# Reshaping a minibinder against a hydrogenase maturation factor

The target was a hydrogenase maturation factor from Sulfolobaceae, or possibly one domain of it.

Target sequence: MCISFPAKVVSVQEFIVFVDYGNNVIEPVISNVDDLKPGDYVVVSYGMIMEKITEEEYNEMVRYSQELAQVLNHE

Starting binder sequence: SNLFIIRFIKQNIYNILDLAKKDRRMFRKHKRIFKKLYRRIMKYLRDNPEEEDEEEEEELEELKRLYRIVMANP

Computed backbone of the complex, before any changes:
Amino acid sequence: MCISFPAKVVSVQEFIVFVDYGNNVIEPVISNVDDLKPGDYVVVSYGMIMEKITEEEYNEMVRYSQELAQVLNHE
Amino acid sequence: SNLFIIRFIKQNIYNILDLAKKDRRMFRKHKRIFKKLYRRIMKYLRDNPEEEDEEEEEELEELKRLYRIVMANP
């Protein structure tokens, strides 16, 4: 089982990228994705940036995660 | 610092090795990405030497050892 999380790039320090998962939890992850800039959107898996995504893709992933969390909290 | 980078990358190697036990497809995907990253990190460390530090040297040798273990895993 492998879970991937959408995140927003906060800062880039060579190979270490600080990302925000949308709750002010900022964590360092590793990256080999070129030309990442603050404000870019990414997918993170096992502490590694897997790919860059569009803002639209990010927003959809975040909305879906929030909807799922609401369903699970009513169970 | 170079020591912080080395230690941080070592933690990621342990994550990749754990992934190999759980999902072989994702392990291979992470392995491929990490191989490229590792080469760039080694070049960075060569090009940006810091003052001699026994701890950094020990951590770097362990990083190299762990890297070989990851790459030997098909």

All structures were computed rather than measured, as was each judgment that a swap strengthened, weakened or maintained binding.

## 1. K36E/L37F

On the binder's second helix, K36 grazed target N32, while L37 lay against target F15, I30 and N32. With K36E/L37F, the modelled interface deteriorated relative to the starting design, which remained the baseline. The variant could not be placed reliably. The larger ring may have crowded the site, but the charge reversal could also have contributed.

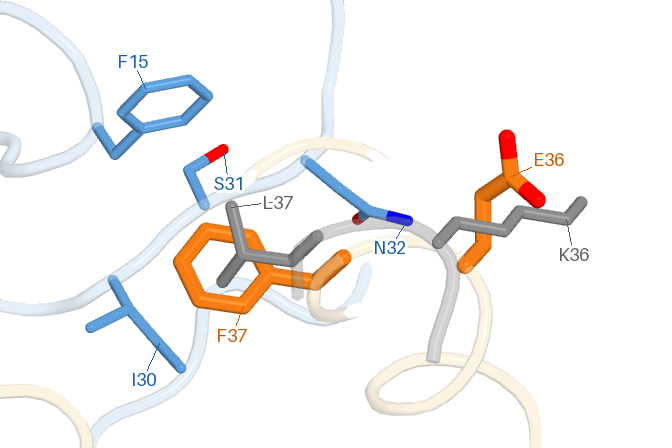
L37F and K36E are shown near target F15, I30, S31 and N32, with old side chains gray, new ones orange and target residues blue. The close-ups each come from a single predicted structure, whose polar contacts are dashed; a bond that most other predictions lack is treated as absent in the text.

## 2. F8Y/F34Q

F8Y/F34Q changed two binder rings: F8, on the first helix, contacted target I16, P28, V29 and I30, and F34, on the second, met I30 and M48. The modelled interface deteriorated. Y8 hydrogen-bonded to the target's P28 backbone but left V29, and Q34 only brushed M48. The new bond probably did not repay the lost nonpolar contact.

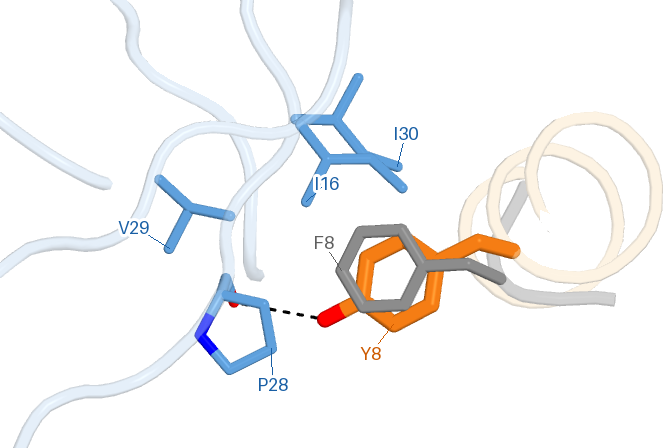
F8Y is shown beside target I16, P28, V29 and I30.

## 3. D18I

D18I replaced a first-helix aspartate that just reached target Y46. The modelled interface was essentially unchanged, and the swap was not kept. Isoleucine made the same glancing contact, suggesting that this position was too peripheral for added hydrophobicity to matter.

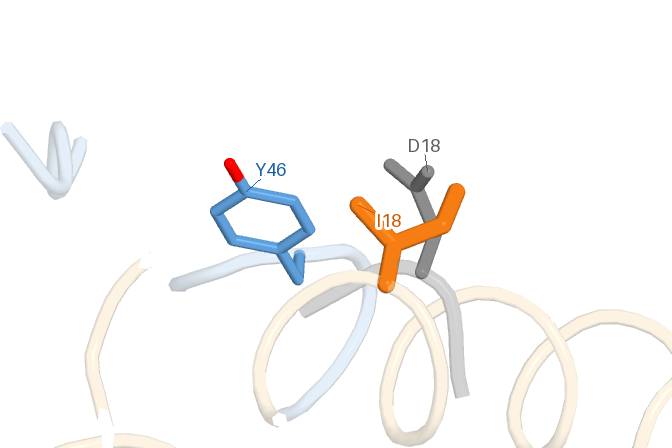
D18I appears next to target Y46.

## 4. N12V/L19I/R40Q

Binder N12 and L19, on the first helix, touched target I30 and Y46, respectively. R40, on the second, lay against target F15, hydrogen-bonded to N32 and formed a salt bridge with D34. After N12V/L19I/R40Q, the modelled interface deteriorated and the binder's placement was uncertain. Neutral glutamine cannot form a salt bridge, a plausible cost, although the swaps were not separated.

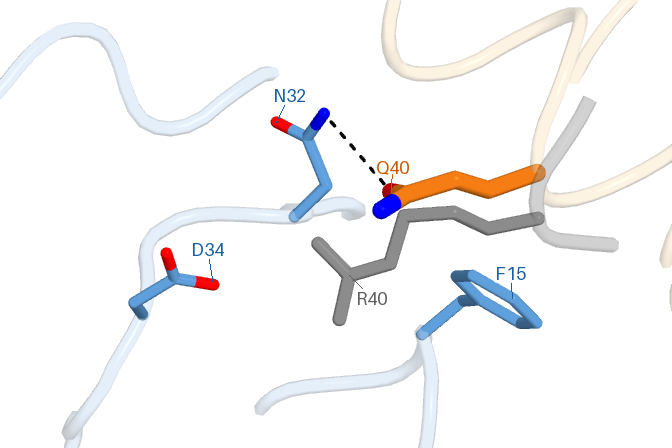
R40Q is drawn with target F15, N32 and D34.

## 5. K29W/L37E

K29W/L37E altered the second helix, where K29 skimmed target M50 and L37 met target F15, I30 and N32. The modelled interface deteriorated sharply, leaving no dependable arrangement to inspect. Burying a carboxylate beside nonpolar side chains was probably costly, though the bulky tryptophan could have shared the blame.

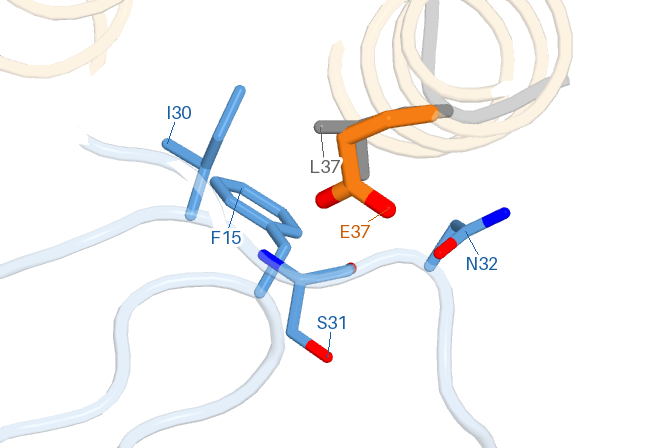
L37E is shown among target F15, I30, S31 and N32.

## 6. H30L/I41W

On the second helix, binder H30 hydrogen-bonded to the backbone and side chain of target S45 and contacted M48 and M50, while binder I41 touched target F15. H30L/I41W brought a large deterioration in the modelled interface. No trustworthy placement emerged. Leucine's inability to make those hydrogen bonds was one possible cause, and crowding by tryptophan another.

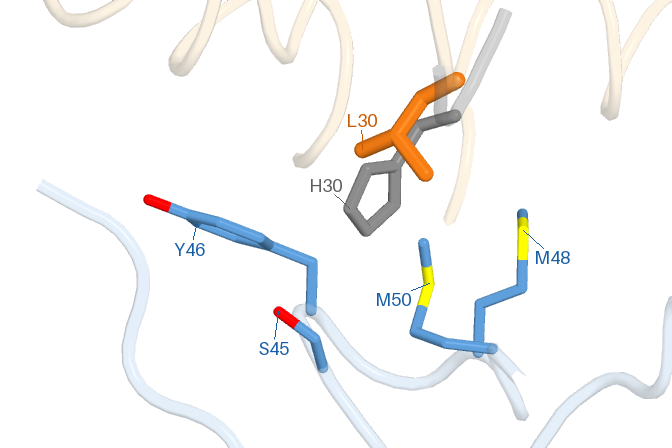
H30L appears with target S45, Y46, M48 and M50.

## 7. L37T

The single swap L37T shortened the binder side chain facing target F15, I30 and N32. The modelled interface deteriorated. Threonine retained only the I30 contact, and binder R40 lost a hydrogen bond to target N32. A small, partly polar residue apparently filled this site less well than leucine.

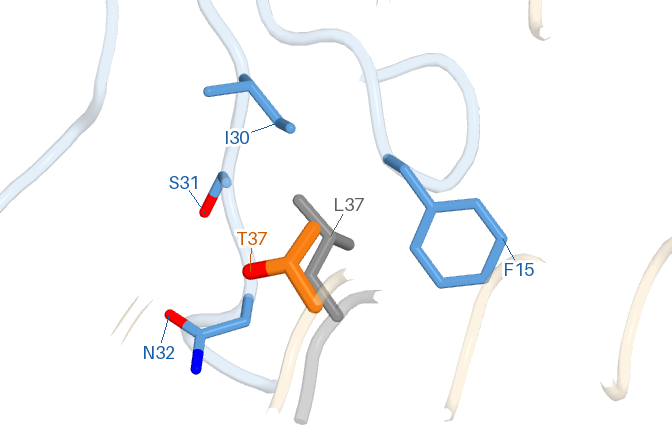
L37T is drawn beside target F15, I30, S31 and N32.

## 8. I9F/H30I

I9F/H30I enlarged a first-helix residue touching target I30 and replaced the histidine bonded to target S45. Here the modelled interface deteriorated greatly, and the binding geometry was unresolved. A second setback on removing H30 suggested that its polar ring mattered, but each removal had come with another swap.

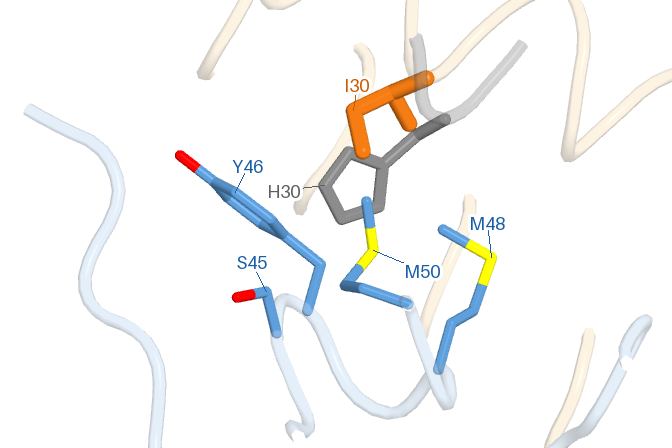
H30I is shown near target S45, Y46, M48 and M50.

## 9. F8I

F8I removed the binder ring that spanned target I16, P28, V29 and I30. The modelled interface improved, and this variant became the baseline. I8 touched only target I16, but farther along the helix, binder N15 gained a hydrogen bond to the backbone of target Y46. The smaller side chain may have let the helix settle more favorably, outweighing the local contact it gave up.

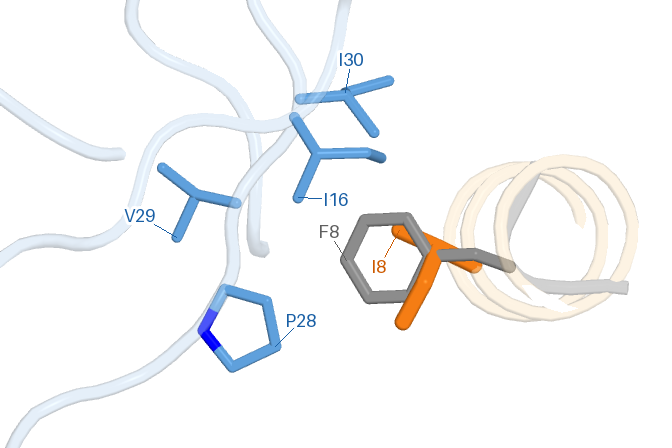
F8I appears beside target I16, P28, V29 and I30.

## 10. N12M

In the new baseline, binder N12 touched target I30 and hydrogen-bonded to the backbones of Y46 and G47. With N12M, the modelled interface deteriorated severely, and no reliable complex was predicted. Methionine lacks the amide that made those bonds, and its flexible chain presumably offered too little packing in return.

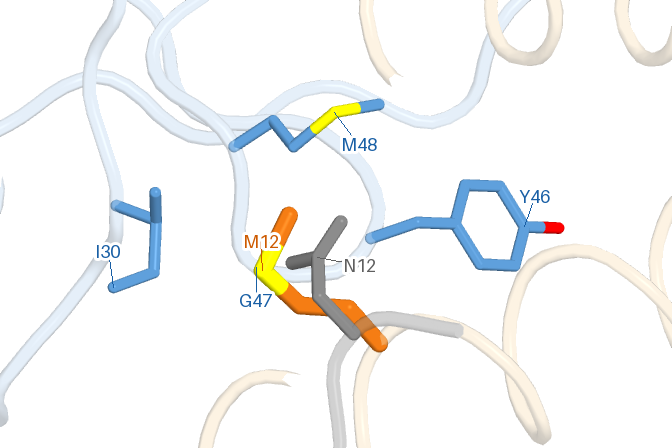
N12M is drawn with target I30, Y46, G47 and M48.

## 11. L37N

L37N put an amide where the binder's leucine now contacted target F15, I30, S31 and N32. A steep deterioration of the modelled interface followed. N37 kept only I30 and N32. Although some packing appeared elsewhere, binder N15 and H30 lost their hydrogen bonds to the target backbone, suggesting that a poor fit here disturbed both helices.

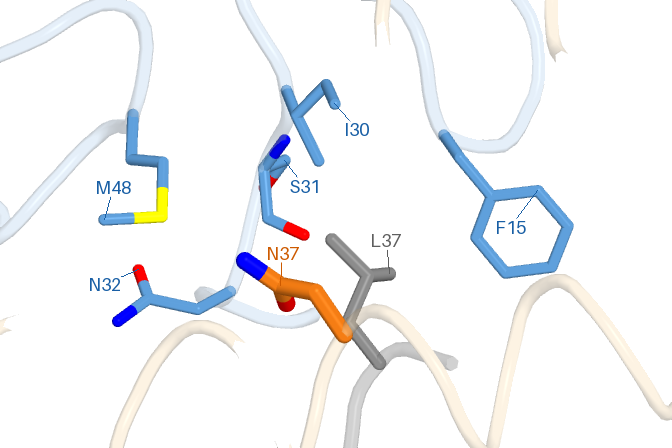
L37N is shown with target F15, I30, S31, N32 and M48.

## 12. I8V/N12F/L37I

I8V/N12F/L37I changed binder I8, which touched target I16; N12, which met target I30 and bonded to Y46 and G47; and L37, which lay against target F15, I30, S31 and N32. The modelled interface improved, and all three swaps entered the baseline.

V8 reached target I16 and P28, F12 covered I30, G47 and M48, and I37 lost F15. Binder N15 also lost its bond to target Y46. A rigid ring at position 12 may have supplied the packing that methionine could not, but no swap could be credited alone.

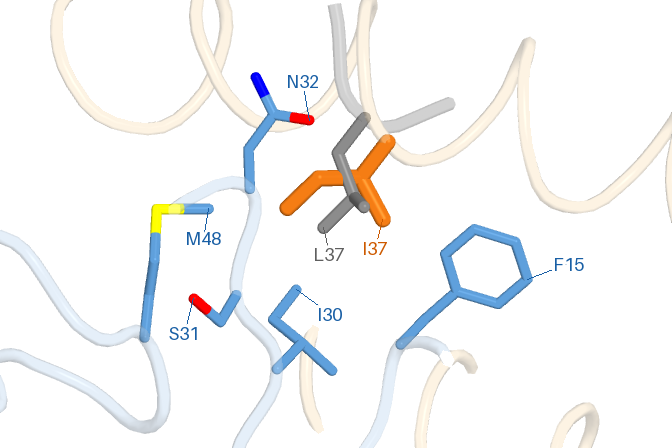
L37I appears among target F15, I30, S31, N32 and M48.

## 13. N15W/R40D

Binder N15 now only grazed target Y46, whereas R40 engaged target F15, N32 and D34. Under N15W/R40D, the modelled interface deteriorated sharply. W15 found no consistent partner, and D40 kept F15 but lost the hydrogen bond and salt bridge. Repulsion between the new aspartate and target D34 was a likely contributor.

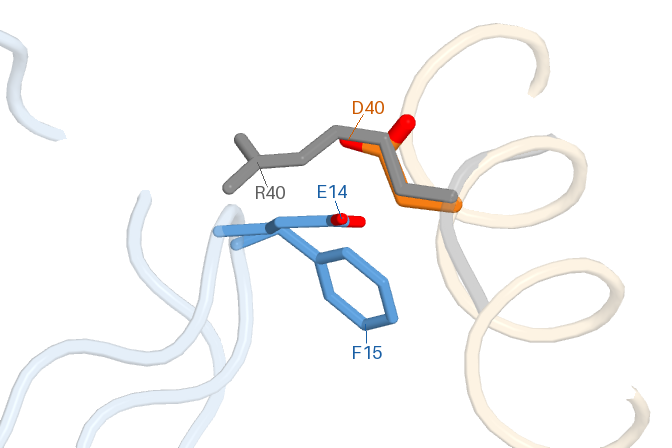
R40D is shown near target E14 and F15, with the old binder superimposed on the new pose.

## 14. F12W/I41S

F12W/I41S enlarged the binder ring over target I30, G47 and M48 and shrank a residue touching target F15. The modelled interface deteriorated greatly. W12 lost G47, S41 still reached F15, and binder H30 lost its bond to the target's S45 backbone. The indole may have displaced the helices, while serine probably covered F15 less well.

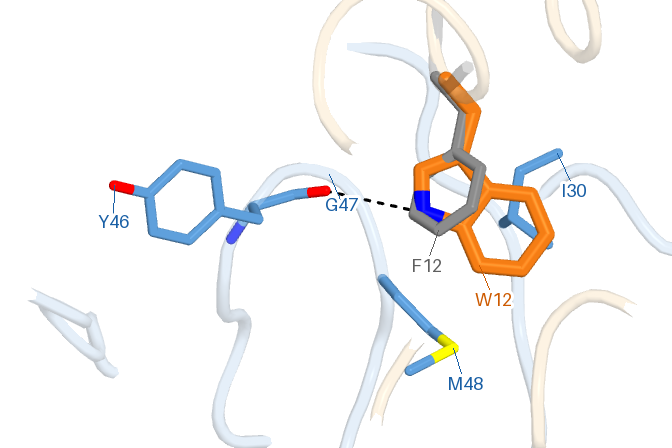
F12W is drawn beside target I30, Y46, G47 and M48.

## 15. I9V/I37L

I9V/I37L trimmed binder I9, which contacted target I30, and restored leucine where I37 met target I30, S31 and N32. The modelled interface improved, making this variant the baseline. V9 scarcely reached I30, while L37 regained target F15. Binder N15 recovered its bond to target Y46, and binder I33 its contact with target M50. Leucine's branching farther from the backbone probably suited the site, although the smaller V9 may also have helped.

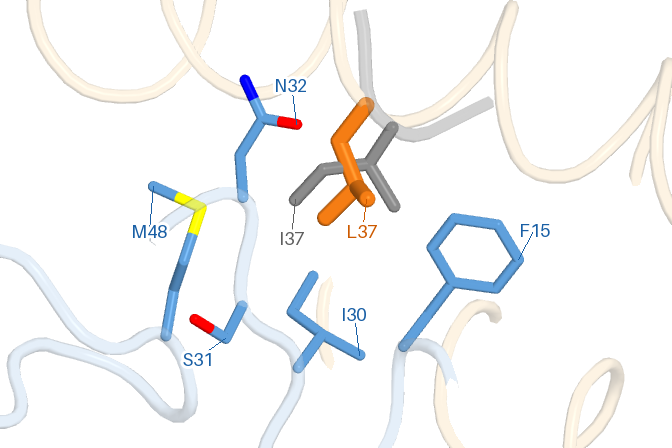
I37L appears with target F15, I30, S31, N32 and M48.

## 16. F12N/D18E/L19I

Along the first helix, F12 now touched target I30, Y46 and M48, D18 had no stable partner, and L19 met target Y46. With F12N/D18E/L19I, the modelled interface deteriorated severely. N12 kept I30 and bonded to the target backbone at Y46 and G47, but lost M48. Because E18 stayed free and I19 still touched Y46, losing the ring seemed the likeliest cause.

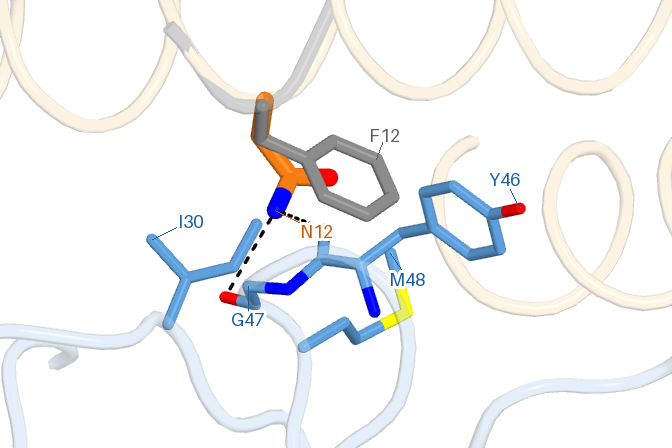
F12N is shown beside target I30, Y46, G47 and M48.

## 17. F12N/I33L/R40K

F12N/I33L/R40K replaced the same ring along with binder I33, which touched target M48 and M50, and R40, which engaged target F15, N32 and D34. The deterioration of the modelled interface was large. N12 retained only I30, L33 added N32, and K40 kept only F15. Positive charge alone apparently did not reproduce arginine's polar bonds, though the missing ring could also explain the outcome.

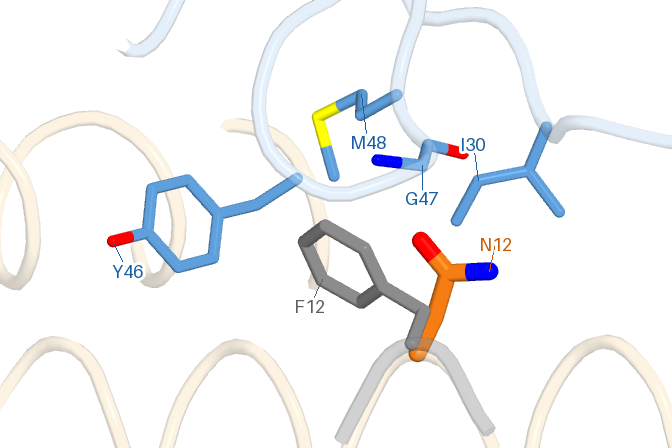
F12N is drawn among target I30, Y46, G47 and M48.

## 18. L37N

L37N was applied to the current baseline, whose leucine contacted target F15, I30, S31 and N32. Once again, the modelled interface deteriorated sharply. Asparagine exchanged that packing for a hydrogen bond to the S31 backbone, and binder R40 lost its F15 contact and N32 bond. The same result in two backgrounds pointed to a need for nonpolar bulk here.

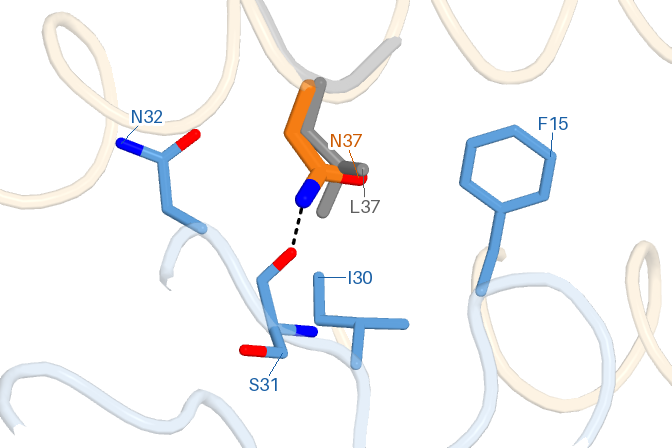
L37N appears beside target F15, I30, S31 and N32.

## 19. F12D/I41L

F12D/I41L changed the binder ring against target I30, Y46 and M48 and the isoleucine against target F15. The modelled interface deteriorated greatly, and the binder could not be positioned with confidence. A charge on that nonpolar patch seemed a likelier cause than the conservative swap at position 41, but no contacts were available to confirm this.

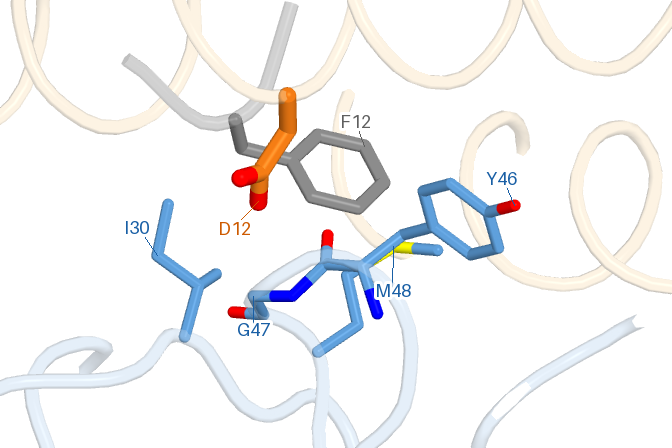
F12D is shown with target I30, Y46, G47 and M48.

## The resulting design

Variant 15 was the best overall, differing from the start by F8V/I9V/N12F. Its modelled interface had improved greatly over the starting one and was predicted with confidence.

Final binder sequence: SNLFIIRVVKQFIYNILDLAKKDRRMFRKHKRIFKKLYRRIMKYLRDNPEEEDEEEEEELEELKRLYRIVMANP

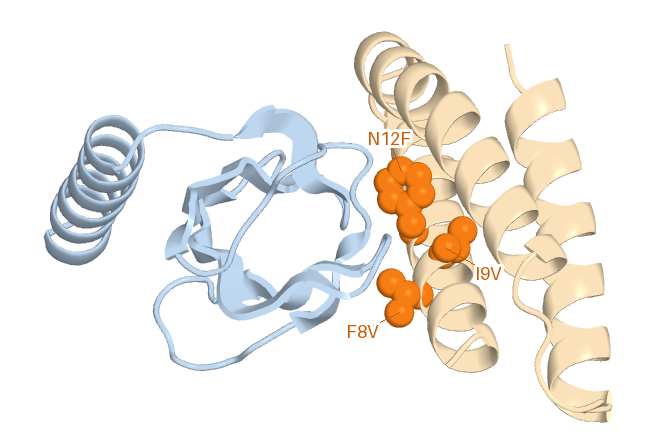
The whole final complex is shown with the target pale blue, the binder pale orange and side chains that differ from the start as orange spheres.

## What the predictions favored

On the binder's first helix, the predictions favored a compact aliphatic residue at position 8, near target I16, and phenylalanine at 12, over target I30, Y46 and M48. The phenylalanine, like valine at 8 and 9, arrived only alongside other swaps. Binder N15 and L19 completed the contact with target Y46.

On the second helix, the clearest preference was for an aliphatic residue at 37, with leucine reaching target F15 as well as I30, S31 and N32. Combined swaps also supported keeping histidine at 30 for hydrogen bonds to target S45, and arginine at 40 for target N32 and D34. Around these, binder I33 covered target M48 and M50, F34 met target I30, and I41 and Y44 lay against target F15.

The choices to avoid were polar residues at 37 and methionine at 12. With less certainty, the predictions also disfavored tryptophan or aspartate at 12, aliphatic residues at 30, an aromatic ring at 37 and replacement of the arginine at 40.